The target is the C-type lysozyme inhibitor domain-containing protein from Sphingomonas piscis; the chain shown may be one domain of it. The site is strongly basic: K32, R56, R79, R81, K106, R108 and R110 all lie in it, relieved by two acids, D34 and E105, and by less polar patches around A33, G57, W78 and A103. The binder is a nanobody. Every structure and every outcome described here is a computer prediction, and none has been tested in an assay.

Target sequence: MKSSPWAIGLVALTMCLAGCDLYFSNLQIVNKADSRVVGLTISDGRKTWKLRDLDRGERVTFSGHLSGEGGPNISWTWRGRRFSEDGCYYTSGSPAKGTITIAGEKLRYRCQ

Starting nanobody: EVQLVESGGGLVQAGGSLRLSCVASGITISNNDLAWYRQPPGNERDWVATIDGSEPYYADSVKGRFTVSRDNAKNTLYLQMNSLEPEDTATYYCWDTDNDIWGQGTLVTVSS

In silico complex, binder last:
Amino acid sequence: MKSSPWAIGLVALTMCLAGCDLYFSNLQIVNKADSRVVGLTISDGRKTWKLRDLDRGERVTFSGHLSGEGGPNISWTWRGRRFSEDGCYYTSGSPAKGTITIAGEKLRYRCQ
Amino acid sequence: EVQLVESGGGLVQAGGSLRLSCVASGITISNNDLAWYRQPPGNERDWVATIDGSEPYYADSVKGRFTVSRDNAKNTLYLQMNSLEPEDTATYYCWDTDNDIWGQGTLVTVSS
């Protein structure tokens, strides 16, 4: 024993609690279409995050810093067709938070 | 015990209207995300409309012609279909996306 891996974990958790909510966007994306969604991405125009594929009823949480101002672009493939819509609005001082639901070819968003 | 039952389908001339009903029993569908899907003969099932709370969403092919609504007191989802065209011919299904329960379908046939 030991530099303790638990001590490192506690420091990381503490930093997240102190600062994460102020500038981190947090979006839950839920597949409520009738079949699998693939190629799911979120973009702020500068960076694109690839998220995991979602079977029917599955969800994934995006956590990250979105640059600039606007709605992040959400893109997905459903039944072999590609779709794209902007999500919840954010600014440098007001990150995007909420739930984005995929309803086949459209999104529904409940922004906070 | 738990079921959704569609009704209101039938034969109608192009340009006509129909109102579909989906009555839930054994569950309460108020506040649930509810959807209409349709399956044209020989084709895959397609999304038609979703209602989340009082917020409706529509596929582009039906927007402006179809209206989804719900009556919580009657535990019923509706689809008002106006300006029907032969391409709207399909079996129409309601779906409680929160409980993952489908109805058995009601056939709509639009003749030219």

Numbering runs sequentially along each chain, so the nanobody's numbers do not follow an antibody scheme. In the starting model, its D33 (CDR1) and D52 (CDR2) form salt bridges with target K32, R108 and R110, while D98 and D100 (CDR3) pair with target K32 and R56. Y57 (CDR2) lies against R108, and W95 and T97 (CDR3) cover K32. From the framework, Y37, W47 and W102 add contacts around D34, W78 and A103.

The first design carries one mutation in CDR2, Y57->H. It underperforms the start in silico. Y57 rests against target R108, but the model gives no trustworthy placement for H57, so its new contacts cannot be read. Histidine can carry a positive charge, which may sit poorly beside an arginine. The start remains the best design so far.

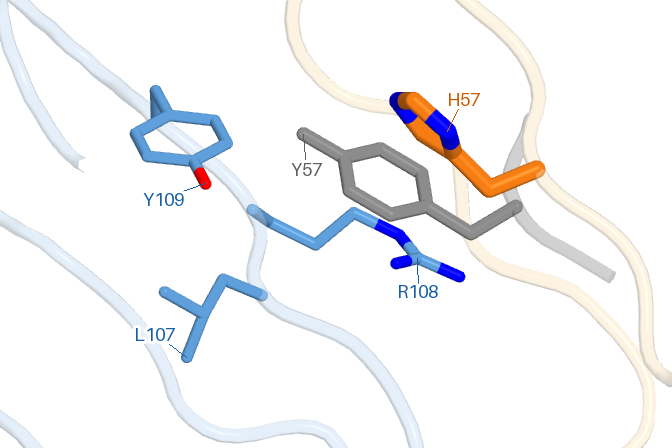
Y57->H near target R108, with the old side chain in gray, the new one in orange and the target's residues in blue. Only one of the repeated predictions is pictured each time, with dashes for its possible hydrogen bonds; the discussion ignores those that don't recur across predictions.

The next design combines D52->G in CDR2 with D100->E in CDR3. The pair is predicted to diminish binding relative to the start. D52 touches R108 and forms salt bridges with R108 and R110; D100 forms one with R56. The variant's pose is too uncertain to show what replaces them. Glycine brings neither charge nor side chain to the two arginines, a likely handicap, though D100->E may share the blame. The start is kept.

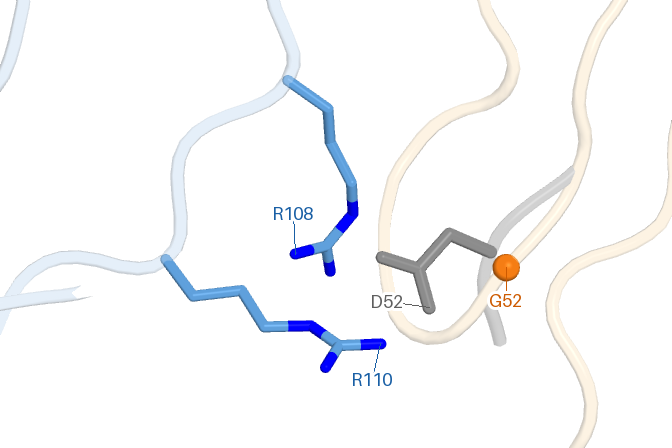
D52->G near target R108 and R110, with the variant laid onto the earlier design's pose.

Another design pairs Y58->F in CDR2 with T97->G in CDR3. It also underperforms the start in silico. Y58 has only a marginal contact with target K106, whereas T97 lies against target K32. No reliable pose is available for the variant. Glycine leaves no side chain to cover K32, which may matter, but the two changes are not separated. The start still stands.

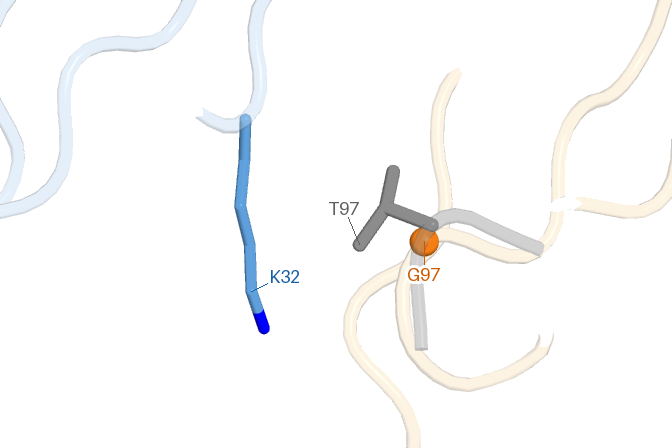
T97->G near target K32, with the variant laid onto the earlier design's pose.

D33->Y in CDR1 comes together with D52->G in CDR2 in the next design. Predicted binding is weaker than for the start. D33 touches target K32 and forms salt bridges with K32 and R110, and D52 does similar work at R108 and R110. The variant's interface is not modelled with confidence. Together the mutations remove two negative charges facing a basic surface, a plausible reason for the drop. Nothing is carried forward.

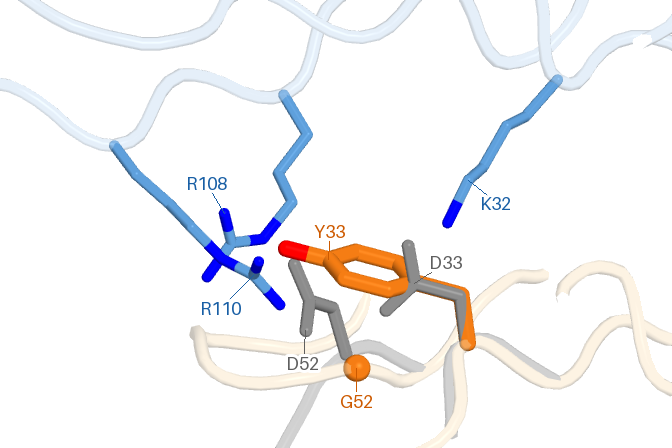
D33->Y/D52->G near target K32, R108 and R110, with the variant laid onto the earlier design's pose.

The next design puts tryptophan at two positions, D52->W in CDR2 and T97->W in CDR3. It outperforms the start in silico and becomes the best design so far. W52 gives up D52's salt bridges but lies against target T101, R108 and R110, and W97 keeps the contact with target K32. Elsewhere, E55 gains a salt bridge with R108, while R45 and D98 lose theirs with D34 and K32. The broad aromatic side chains may compensate for the lost charge, but the pair cannot be split into separate contributions.

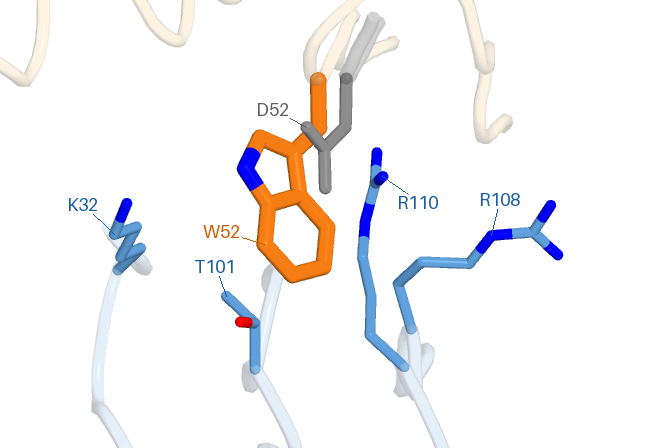
D52->W near target T101, R108 and R110.

From that design, W52->E and Y57->L both change CDR2. The combination is predicted to boost binding again, and both mutations are kept. E52 forms salt bridges with target K32, R108 and R110 while still touching R108. L57 gives up tyrosine's hydrogen bond to R108 but contacts both K106 and R108. Around them, R45 regains its salt bridge with D34, D46 gains one with R81, and E55 adds a backbone hydrogen bond to R108; W47 loses its contact with W78. A negative charge at 52 suits this basic patch, though how much L57 contributes stays open.

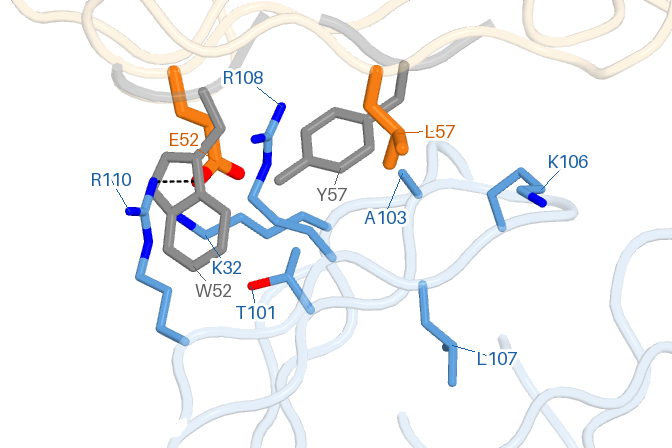
W52->E/Y57->L near target K32, K106, R108 and R110.

A single CDR3 mutation, D100->N, defines the next design. It outperforms the best design so far in silico and replaces it. D100 forms a salt bridge with target R56; N100 has no charge to do so and simply lies against the same arginine. With no other change present, the predicted gain belongs to this substitution. The contacts do not explain it, since on paper a favorable charge pair is lost.

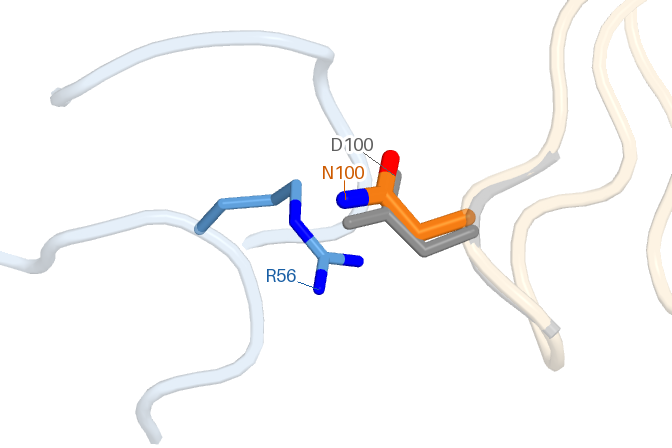
D100->N near target R56.

N32->K in CDR1 joins W97->F in CDR3 in the following design. The pair is predicted to strengthen binding, and both mutations are carried forward. Neither N32 nor the binder's new K32 holds a steady contact with the target. F97 keeps W97's contacts with target K32 and G57, and its backbone adds a hydrogen bond to R56. Phenylalanine retains an aromatic ring in less bulk, which may suit the spot, but a contribution from the binder's K32 cannot be ruled out.

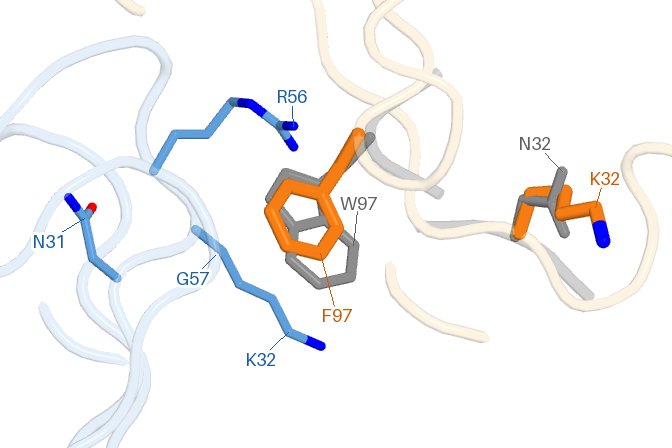
N32->K/W97->F near target K32, R56 and G57.

I51->M and E55->Q, both in CDR2, make up the next design. It underperforms the best design so far in silico. I51 has only a slight contact with target R108, and M51 has no steady one. Q55 keeps the backbone hydrogen bond to R108 and touches that residue, but E55's salt bridges with R108 and R110 are gone. E44 also loses its salt bridge with R79. New contacts from D33 to K32 and from E52 to T101 do not rescue the ranking. Losing a negative charge beside two arginines is the likeliest cost, so E55 stays.

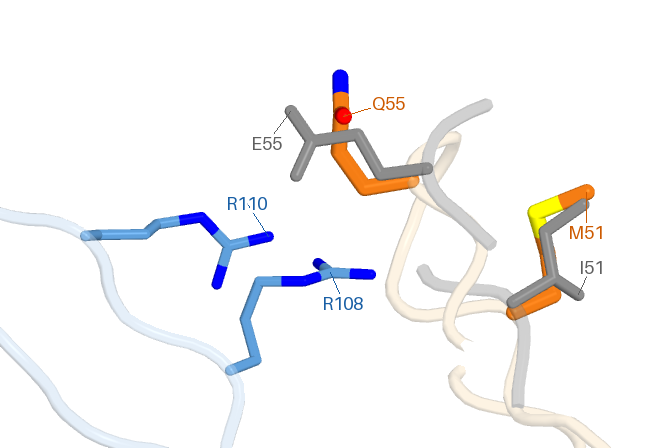
I51->M/E55->Q near target R108 and R110.

The next design changes only CDR3, with N100->Q. It is predicted to diminish binding by a large margin. Q100 still lies against target R56 and even gains a hydrogen bond to it, yet W95 loses its contact with target K32 and D60 its backbone hydrogen bond to E105. Glutamine carries the same amide as asparagine on a longer side chain, so the extra length may be what this position tolerates poorly. N100 is retained.

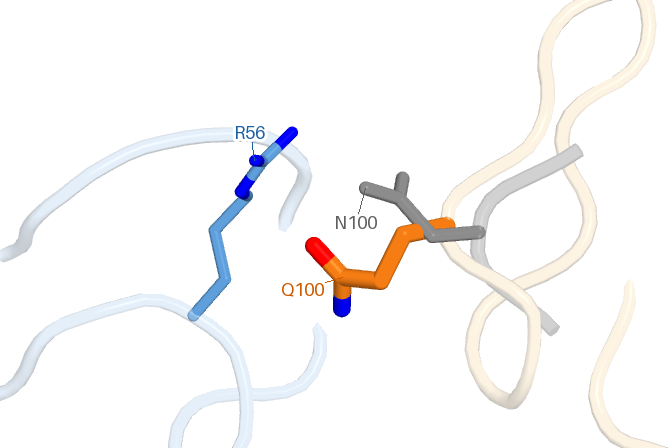
N100->Q near target R56.

A59->L in CDR2 and F97->L in CDR3 come next. Together they underperform the best design so far in silico. L59 turns a marginal contact with target E105 into a fuller one. L97 keeps its place against target K32 and its backbone hydrogen bond to R56, but loses G57. E44's salt bridge with R79 also disappears. Leucine is greasy but lacks F97's aromatic ring, a possible reason for the drop; A59->L is not excluded as a cause. Neither mutation is kept.

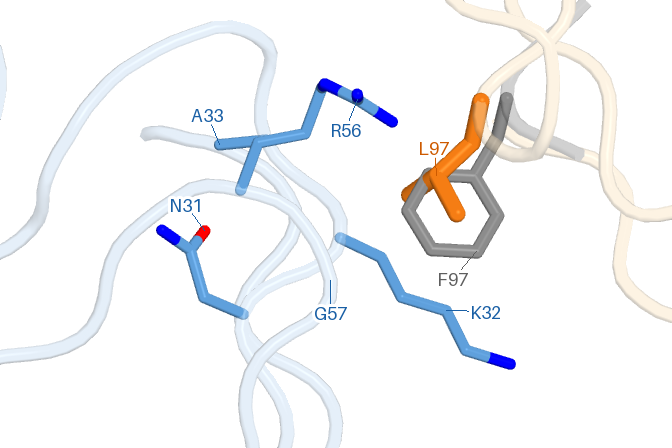
F97->L near target K32, R56 and G57.

Another design carries L57->F in CDR2 and F97->M in CDR3. Its predicted binding is far weaker than that of the best design so far. F57 keeps contact with target R108 but trades K106 for A103. M97 stays on target K32 and keeps the backbone hydrogen bond to R56, again without G57. W47 loses W78, and E52 shifts some contact from R108 to T101. The loss of the aromatic ring at 97 may contribute, but the data do not divide the large drop between the two positions. L57 and F97 remain.

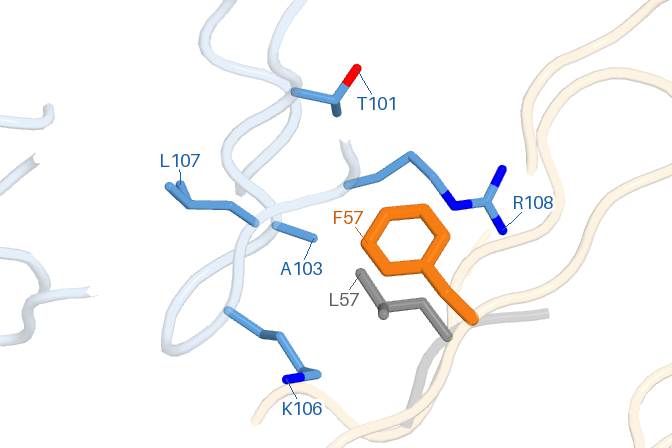
L57->F near target A103, K106 and R108.

L57->W in CDR2 is then combined with N100->D in CDR3. This design, too, falls far below the best design so far in silico. W57 reaches target T101, A103 and R108 but gives up K106, while D100 restores the salt bridge with R56. W47 loses its contact with W78, and E52 no longer lies against R108. The wider contact and the restored charge pair do not bring a better prediction. Tryptophan's bulk at 57 may be a burden, though D100 is changed at the same time. The best design so far is unchanged.

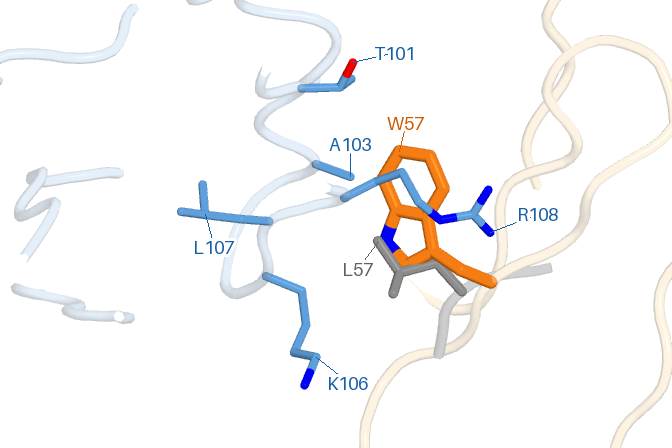
L57->W near target T101, A103, K106 and R108.

The next design replaces two CDR2 acids, with E52->K and E55->Q. It is predicted to bind much more weakly than the best design so far. E52 forms salt bridges with target K32, R108 and R110, and E55 with the two arginines. The variant's pose is not reliable enough to assign new contacts. A lysine at 52 puts positive charge against positive charge, a likely source of trouble, while Q55 removes a second acid. Both glutamates stay.

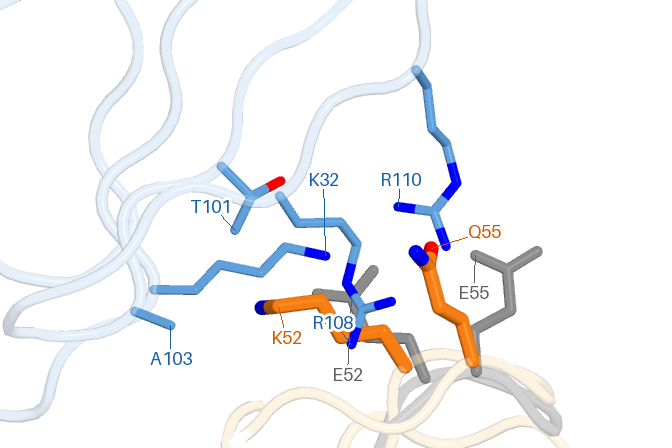
E52->K/E55->Q near target K32, R108 and R110, with the variant laid onto the earlier design's pose.

E52->Q in CDR2 and F97->W in CDR3 form another pair. The result underperforms the best design so far in silico by a wide margin. Q52 still touches target R108 but has none of E52's salt bridges, and E55 loses its own with R108. W97 matches F97's listed contacts with target K32, G57 and R56. The missing charge at 52 is therefore the more visible difference, although the tryptophan may also cost something. Neither mutation advances.

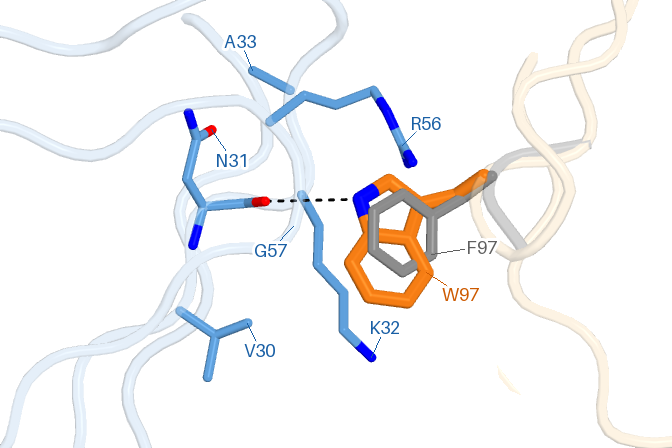
F97->W near target K32, R56 and G57.

The next design has D33->W in CDR1 and F97->D in CDR3. It is predicted to diminish binding relative to the best design so far. W33 gains contacts with target K32, T101, A103 and R108, plus a hydrogen bond to the backbone of K32, but gives up D33's salt bridge with that lysine. D97 still touches K32 and keeps the backbone hydrogen bond to R56, yet loses G57. E52 also loses its salt bridge with K32. Aspartate offers no aromatic surface at 97, which may outweigh the added contacts at 33, though the pair leaves this unsettled.

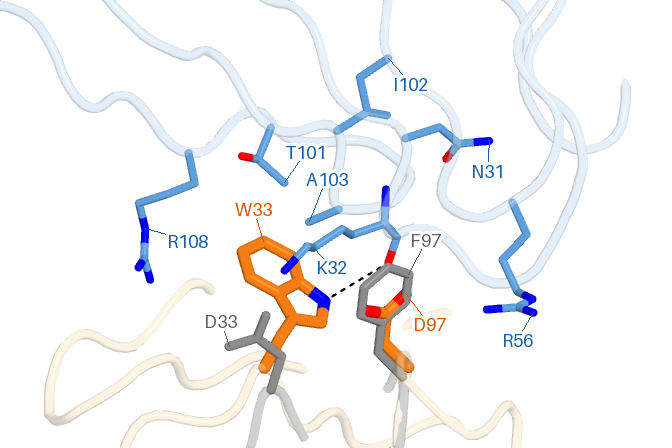
D33->W/F97->D near target K32, R56, A103 and R108.

The overall best is therefore the design that introduces N32->K/W97->F. Compared with the start, it carries N32->K, D52->E, Y57->L, T97->F and D100->N, and its predicted binding is far stronger.

Best design: EVQLVESGGGLVQAGGSLRLSCVASGITISNKDLAWYRQPPGNERDWVATIEGSEPLYADSVKGRFTVSRDNAKNTLYLQMNSLEPEDTATYYCWDFDNNIWGQGTLVTVSS

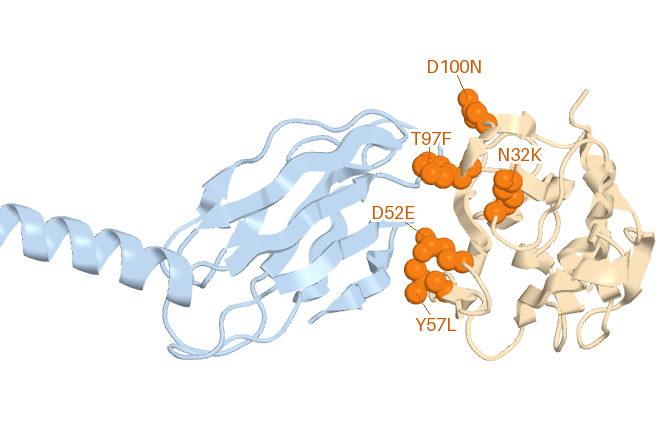
The whole complex, with the target in pale blue, the binder in pale orange and the side chains that differ from the start as orange spheres.

What the predictions favor is a binder that brings negative charge to the target's basic patch. Glutamate at 52 answers K32, R108 and R110; there, glycine, glutamine and lysine all appear in weaker designs, and tryptophan succeeds only until glutamate replaces it alongside Y57->L. Keep E55 and D33 as well: both designs with Q55 and both that replace D33 rank lower, though always with a second mutation present.

Charge is not the answer everywhere. At 100, facing R56, the clearest evidence favors a short, neutral asparagine: changed alone, aspartate to asparagine helps and asparagine to glutamine hurts badly. At 97, against K32 and G57, an aromatic side chain looks best, with phenylalanine the current choice; glycine, leucine, methionine and aspartate all occur in weaker designs, but never alone. At 57, beside K106 and R108, leucine is the safest choice. Histidine fails there by itself, while phenylalanine and tryptophan fail only in company.

The binder's K32 has no steady contact, so its value remains unknown. Y37, W47, W95 and W102 supply much of the remaining contact, around D34, W78, A103 and K32, and are untested here; leaving them alone is the cautious course. Above all, avoid stripping acids from the R108 and R110 side or placing positive charge there, and do not assume that an extra contact means a better binder: several weaker designs gain contacts too.